The target is a Rap1a/Tai family immunity protein from Enterobacterales, or possibly one domain of it: MNMKRFLFFVGIFAFSFAVNAKSTNGNDLYDWSKSSDRMLNSRSGDDESFKSGLYMGYVTGAVDIMYVSGMICPPENATSGQMLDVVKLYLENHPERRADGASLIMNAALRSAFPCKK

The starting binder is a nanobody (VHH) of 118 residues: QVKLEESGGGLVQAGGSLRLSCAASGRTFSIKAMGWFRQTPGKERELVAAIITSDGITHYADSVKGRFTISRDNAKSTVYLQMNSLKPEDTAVYYCAALASSSPKVYWGPGTQVTVSS

This is the structural model for those sequences.
């Protein structure tokens, strides 16, 4: 997958390839999602704490926005840890999607797991 | 390579505020995220706050939530940590960190001392 598919769906060229920072993608999220497991098996905790914090921040932020926007309908008892696990499992099961932008990954994973009834 | 320089540390009374800055130079386009860690003598370094450079998504340690705010200026490749309602237990050396895009590399600044007197 490449950036041309995003440009097709967005239709605006305002921020073409002159931007300074590369967008977060599924490979970044996948690497970050594994940091808690690596911390249990490794003493490089500073780097793993950094990555784990980024993963948690990304997923919880996306869930908050998507929930308030009515894009997902998790059950009342759903937990933040459950949301983290849903996204991690999606990334594990879809290695072919990891080059996609992180927002597309969030959308695919969370809406599939927590669809609204209509 | 990436080089990080912190500033803004110092001595402040409990209840006071400080603003830390961290400027990144070198191959800054490779930076995916930046953050702040802190360390007291004899203890492990702990993540305080992190921000994703492309999306601005943030994560905070529970001990600082609601008191500290991380922000960024991508044009200057600089992140800030606004520290309000400081407590003596916030006393530590604060380290800026940057996560690079093409490697599991994390870059560290030399650190800046923050001392909160009662």
């Amino acid at each position: 997958m490449n950036m041309k598919r995003f440009l097709f769906f967005v239709g605006i060229f305002a921020f073409s390839f002159a931007v300074n920072a590369k967008s977060t993608n599924g490979n970044d999220l996948y690497d970050w999602s594994k940091s808690s497991d690596r911390m249990l098996n490794s003493r490089s905790g500073d780097d793993e704490s950094f990555k784990s914090g980024l993963y948690m921040g990304y997923v919880t932020g996306a869930v908050d926005i998507m929930y308030v926007s009515g894009m997902i309908c998790p059950p009342e008892n759903a937990t933040s840890g459950q949301m983290l696990d849903v996204v991690k499992l999606y990334l594990e099961n879809h290695p072919e999607r990891r080059a996609d932008g992180a927002s597309l990954i969030m959308n695919a994973a969370l809406r599939s797991a927590f669809p609204c009834k209509k | 390579q990436v080089k990080l320089e912190e500033s803004g540390g110092g001595l402040v009374q409990a209840g006071g505020s400080l603003r830390l800055s961290c400027a990144a130079s070198g191959r800054t386009f490779s930076i995916k995220a930046m953050g702040w860690f802190r360390q007291t003598p004899g203890k492990e370094r702990e993540l305080v706050a992190a921000i994703i450079t492309s999306d601005g998504i943030t994560h905070y340690a529970d001990s600082v939530k609601g008191r500290f705010t991380i922000s960024r200026d991508n044009a200057k490749s600089t992140v800030y940590l606004q520290m309000n309602s400081l407590k003596p237990e916030d006393t530590a050396v604060y380290y800026c960190a940057a996560l690079a895009s093409s490697s599991p590399k994390v870059y560290w600044g030399p650190g800046t001392q923050v001392t909160v007197s009662s």

The site on the target is mostly helical. It includes Lys22, Asp28 and Trp32, a stretch from Asp46 to Ile65 that mixes charged and hydrophobic side chains, and the loop residues Ser23 and Thr24. Numbering runs sequentially along each chain, not by an antibody scheme.

All structures and binding outcomes here are computed, not measured. The starting design, which has no reliable pose on the target, is the first lead. Each variant makes one mutation in the current lead and is compared with it.

## Variant 1: Asp55Leu

With the binder's position uncertain, Asp55 in CDR2 has no known partner. Does trading its charge for a hydrophobic side chain help?

Result: Predicted binding is reduced. The pose remains unsettled, so contacts cannot explain the drop, and Asp55 stays.

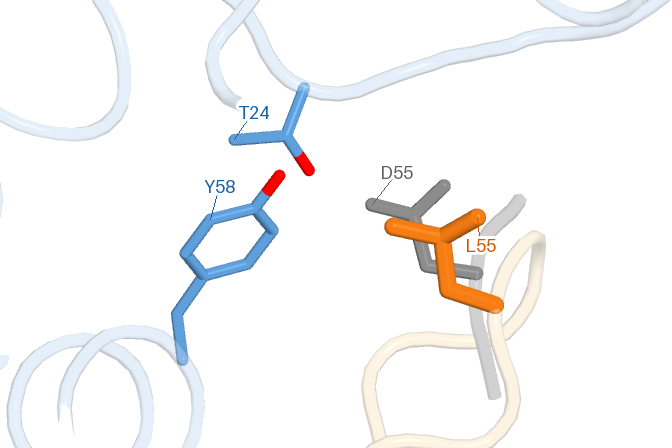
Asp55Leu with target Thr24 and Tyr58, showing the old side chain in gray, the new one in orange and target residues in blue. Throughout, dashed lines are the polar contacts of just the one model drawn; the description keeps to bonds found in a majority of the models.

## Variant 2: Ile52Arg

Ile52, also in CDR2, has no established contacts. What happens when it becomes a long, positively charged arginine?

Result: The modelled interaction gets weaker. Losing a hydrophobic surface may matter, but no dependable pose supports that idea.

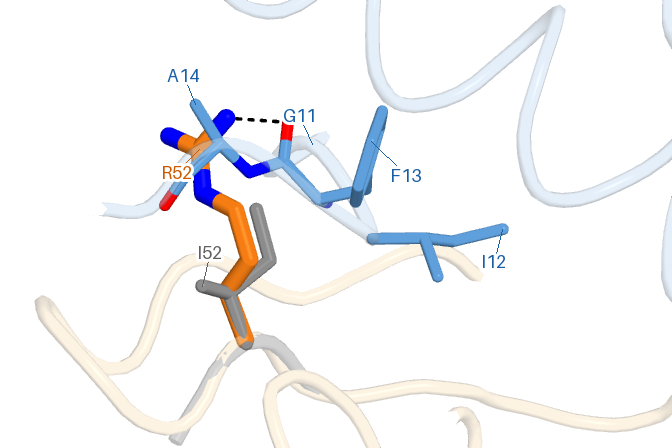
Ile52Arg with target Gly11, Ile12, Phe13 and Ala14, the old binder overlaid on the new pose.

## Variant 3: Ala33Met

Ala33 is a small CDR1 residue with no assignable partner. Is a longer nonpolar side chain useful here?

Result: Methionine reduces predicted binding. The binder still has no settled position, leaving the cause open.

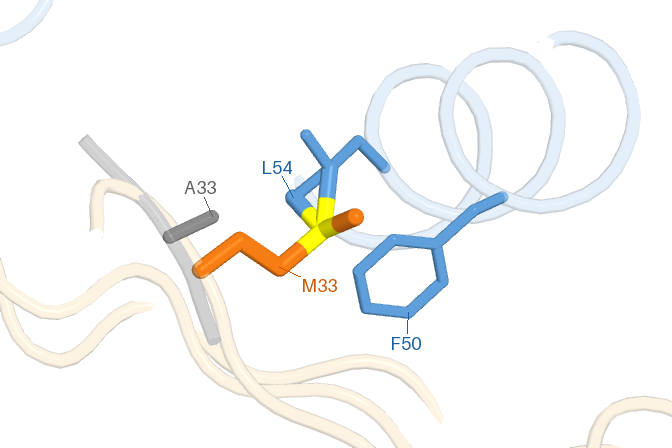
Ala33Met with target Phe50 and Leu54.

## Variant 4: Gly35Ser

Gly35 in CDR1 has no side chain and no established contact. How does a small polar group fare?

Result: The modelled interaction weakens, and the pose stays uncertain. The position may have little room for a polar side chain.

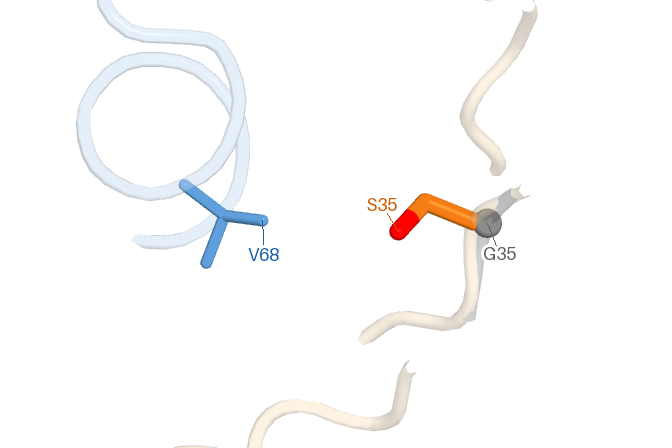
Gly35Ser with target Val68, the old binder overlaid on the new pose.

## Variant 5: Ser102His

Ser102 in CDR3 likewise has no known partner. Does a histidine ring make a difference?

Result: Predicted binding is about the same. His102 makes no consistent contact with the target, which may be why, and the mutation is not kept.

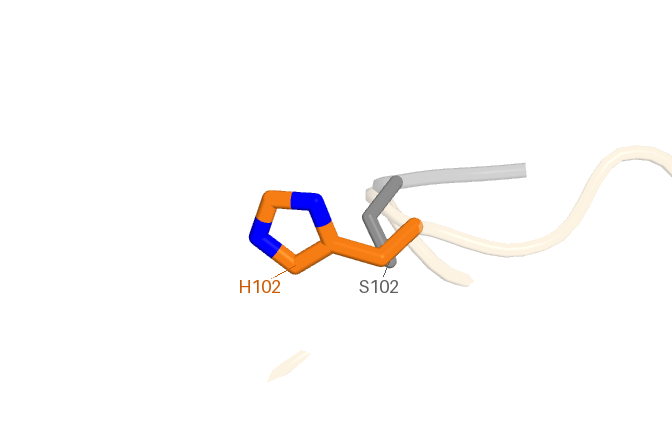
Ser102His, the old binder overlaid on the new pose, with no target residue near enough to draw.

## Variant 6: Ser54Ala

No contacts can be assigned to Ser54 in CDR2. Does its hydroxyl group matter?

Result: Removing it leaves predicted binding essentially unchanged and the pose unresolved. The starting design remains the current lead.

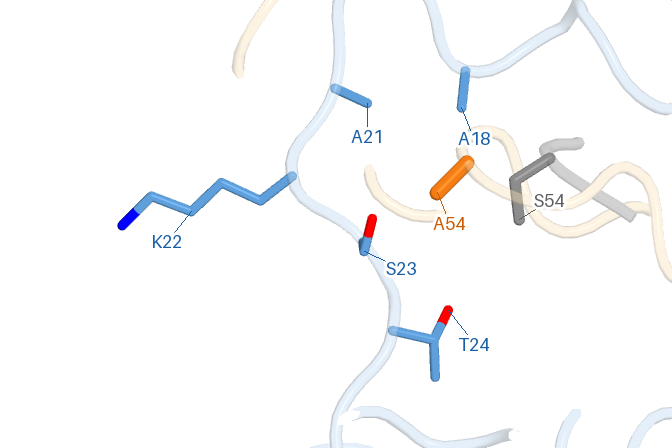
Ser54Ala with target Ala21, Lys22, Ser23 and Thr24.

## Variant 7: Thr53Met

Thr53 in CDR2 is short, branched and polar, with no established partner. What does a flexible, nonpolar methionine do?

Result: Predicted binding is improved, and this variant becomes the current lead. Met53 has no steady contact with the target, so direct packing does not explain the gain. It may act through the shape of the loop.

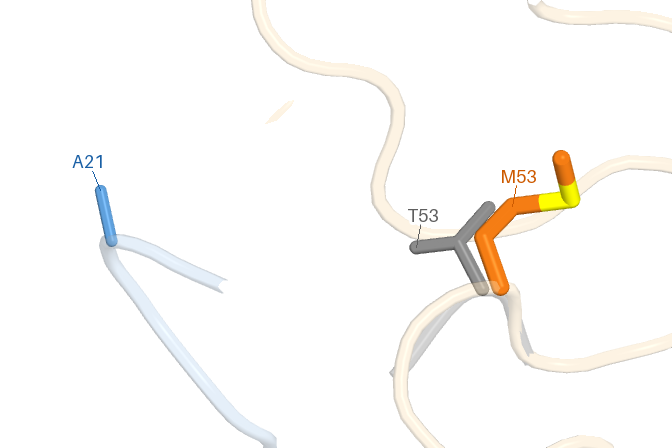
Thr53Met with target Ala21.

## Variant 8: Gly35Asp

In the current lead, Gly35 just grazes target Phe50. Can a negative charge sit here?

Result: The modelled interaction gets much weaker, and the binder no longer has a reliable pose. A carboxylate beside the phenyl ring would probably be crowded and cut off from water.

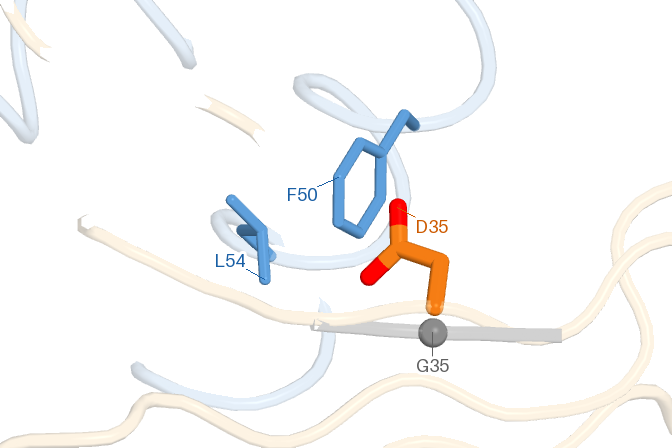
Gly35Asp with target Phe50 and Leu54, the variant overlaid on the earlier design's pose.

## Variant 9: Gly35Lys

The same glycine, lightly touching target Phe50, now becomes lysine. How does the opposite charge compare?

Result: Predicted binding falls sharply, and the pose again becomes uncertain. Serine, aspartate and lysine all do worse than glycine, which suggests that added bulk or polarity is the trouble, whatever the charge.

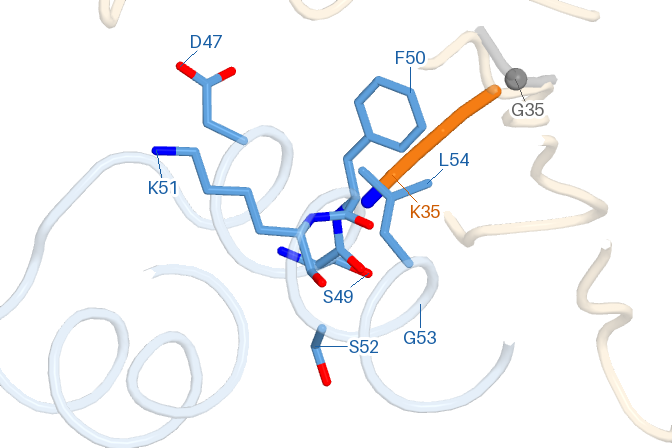
Gly35Lys with target Asp47, Phe50, Lys51 and Leu54, the variant overlaid on the earlier design's pose.

## Variant 10: Ile51Tyr

Ile51 in CDR2 makes only glancing contact with target Leu54. What does a large aromatic side chain change?

Result: There is little change in predicted binding, so Ile51 stays. Tyr51 has no consistent target contact. Elsewhere, binder Ser54 gains packing on target Ser23 and a hydrogen bond to Thr24, and binder Asp55 meets target Tyr58, while binder Lys32 stops packing on target Trp32. These shifts may offset one another.

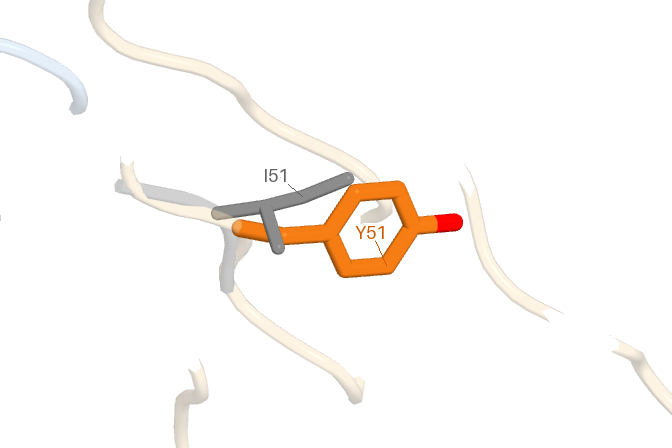
Ile51Tyr, with no target residue near enough to draw.

## Variant 11: Ile57Phe

Ile57 in CDR2 rests against target Gly57 and Tyr58. How does a phenyl ring fare on this helix?

Result: Predicted binding is greatly improved, and the current lead now carries Thr53Met + Ile57Phe. Phe57 keeps the contact with target Tyr58, leaves Gly57, and extends over Gly61, Ala62 and Ile65. Small glycine and alanine residues leave a shallow hollow on a helix, which the flat ring probably fills. That appears to outweigh the loss of packing between binder Phe37 and target Ser49.

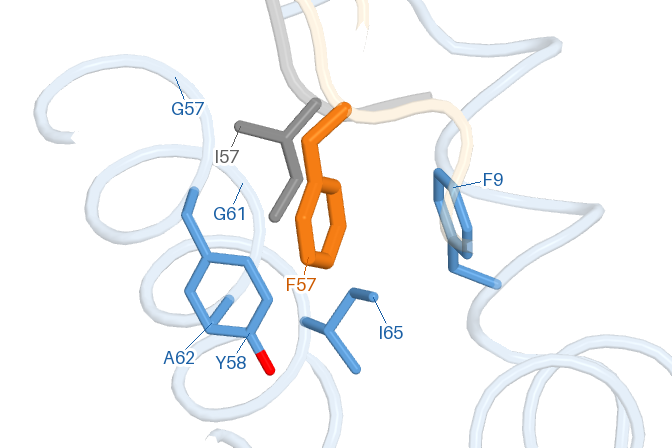
Ile57Phe with target Gly57, Tyr58, Gly61, Ala62 and Ile65.

## Variant 12: Phe57Leu

Phe57 covers target Tyr58, Gly61, Ala62 and Ile65. Can leucine, hydrophobic but smaller, do the same job?

Result: The modelled interaction becomes far weaker, so Phe57 stays. Leu57 touches Tyr58 and Gly61 but misses Ala62 and Ile65. Since isoleucine also falls short of those two, the ring's reach and shape seem to matter beyond hydrophobicity alone.

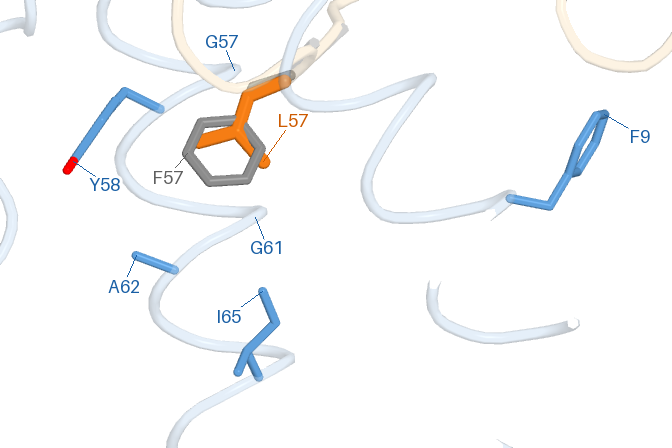
Phe57Leu with target Tyr58, Gly61, Ala62 and Ile65.

## Variant 13: Ser54Asp

In the current lead, binder Ser54 lies against target Ser23. What does a negative charge do beside this loop?

Result: Predicted binding holds about level, and serine is retained. Asp54 only brushes target Lys22, Ser23 and Thr24, forming no salt bridge with the lysine. Together with the earlier alanine result, this suggests a tolerant position at the rim of the interface.

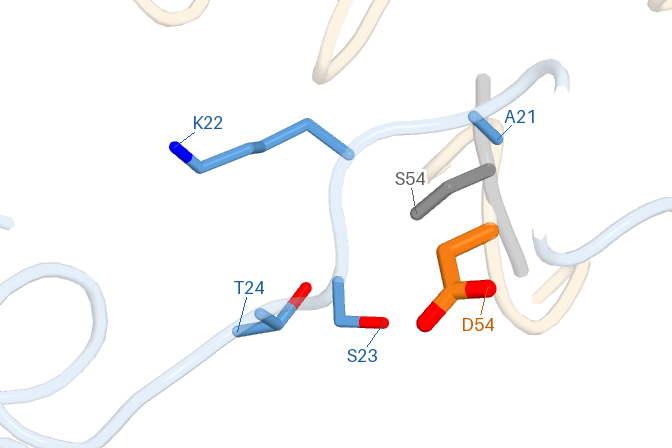
Ser54Asp with target Ala21, Lys22, Ser23 and Thr24.

## Variant 14: Met34Tyr

Met34 in CDR1 is in marginal contact with target Phe50. Does an aromatic residue alter that?

Result: The modelled interaction is about as strong as before, and Met34 stays. Tyr34 touches Phe50 just as lightly, probably because this position usually points into the nanobody's core. Binder Ala33 gains packing on Phe50, while binder Trp108 loses a hydrogen bond to target Asp47, perhaps an even trade.

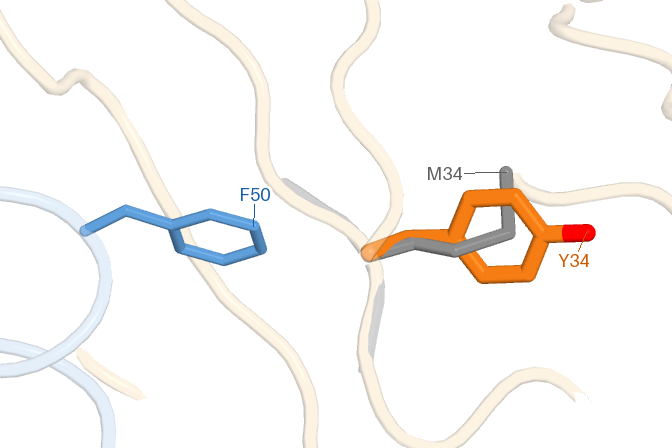
Met34Tyr with target Phe50.

## Variant 15: Lys32Phe

Lys32 in CDR1 packs against target Asp28 and forms a salt bridge with it. Can an aromatic ring take its place?

Result: Predicted binding is greatly reduced, and the lysine is kept. Phe32 contacts target Thr24, Asp28 and Trp32, but cannot pair with the aspartate's charge. The broader packing apparently fails to make up for the lost salt bridge.

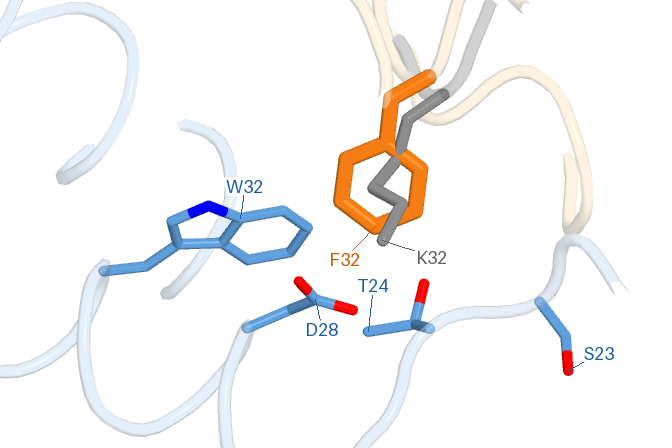
Lys32Phe with target Ser23, Thr24, Asp28 and Trp32.

## Variant 16: Val106Leu

Val106 in CDR3 sits against target Asp47 and Phe50. What does one more carbon do?

Result: The modelled interaction gets stronger, and the mutation is carried forward. Leu106 keeps both contacts, reaches target Asp46 and makes a backbone hydrogen bond to Asp47. Binder Ala33, Leu47 and Leu99 gain packing on Phe50, while binder Ala97 loses it and Trp108 loses its hydrogen bond to Asp47. The gain probably reflects a better overall fit around Phe50 as well as leucine's longer reach.

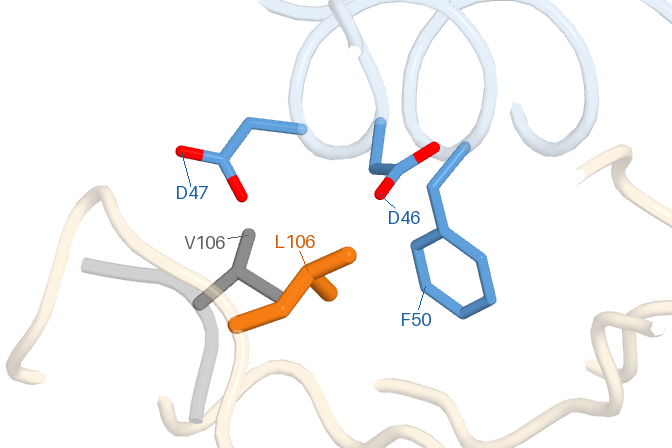
Val106Leu with target Asp46, Asp47 and Phe50.

## The final design

The best design is Thr53Met + Ile57Phe + Val106Leu. Its predicted binding is far better than that of the start, and its interface is modelled with confidence.

Its sequence is: QVKLEESGGGLVQAGGSLRLSCAASGRTFSIKAMGWFRQTPGKERELVAAIIMSDGFTHYADSVKGRFTISRDNAKSTVYLQMNSLKPEDTAVYYCAALASSSPKLYWGPGTQVTVSS

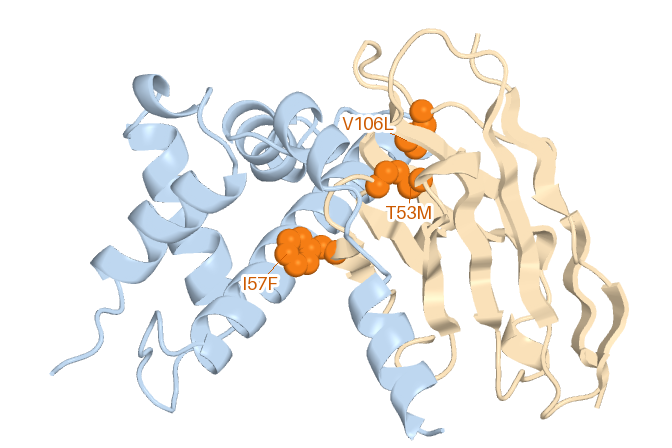
The whole final complex, with the target in pale blue, the binder in pale orange and the side chains that differ from the start as orange spheres.

## What this target wants

The predictions favor nonpolar cover for two target patches. On the helix face bearing Tyr58, Gly61, Ala62 and Ile65, binder position 57 does much better with phenylalanine than with isoleucine or leucine. Nearby, binder Ile52 packs on target Trp32, Leu54 and Tyr58, and binder His59 on Gly53 and Met56. The other patch centers on target Phe50, surrounded by binder Ala33, Phe37, Leu47, Ala50, Leu99 and Leu106. At position 106, leucine is favored over valine.

Polar pairs border these patches. The best supported is the salt bridge from binder Lys32 to target Asp28, which argues for keeping a positive charge there. Binder Arg45 also pairs with target Asp46, binder Asp55 hydrogen-bonds to Thr24, and backbone hydrogen bonds link binder Pro104 and Leu106 to target Lys51 and Asp47, respectively.

The predictions also favor Met53, for reasons the contacts do not reveal, and are indifferent to the substitutions tried at binder positions 34, 51, 54 and 102. They argue against polar or charged replacements for Gly35, a smaller aliphatic residue at 57 and phenylalanine at 32. Met33, Arg52 and Leu55 are also disfavored, though they were tried only on a design with no reliable pose.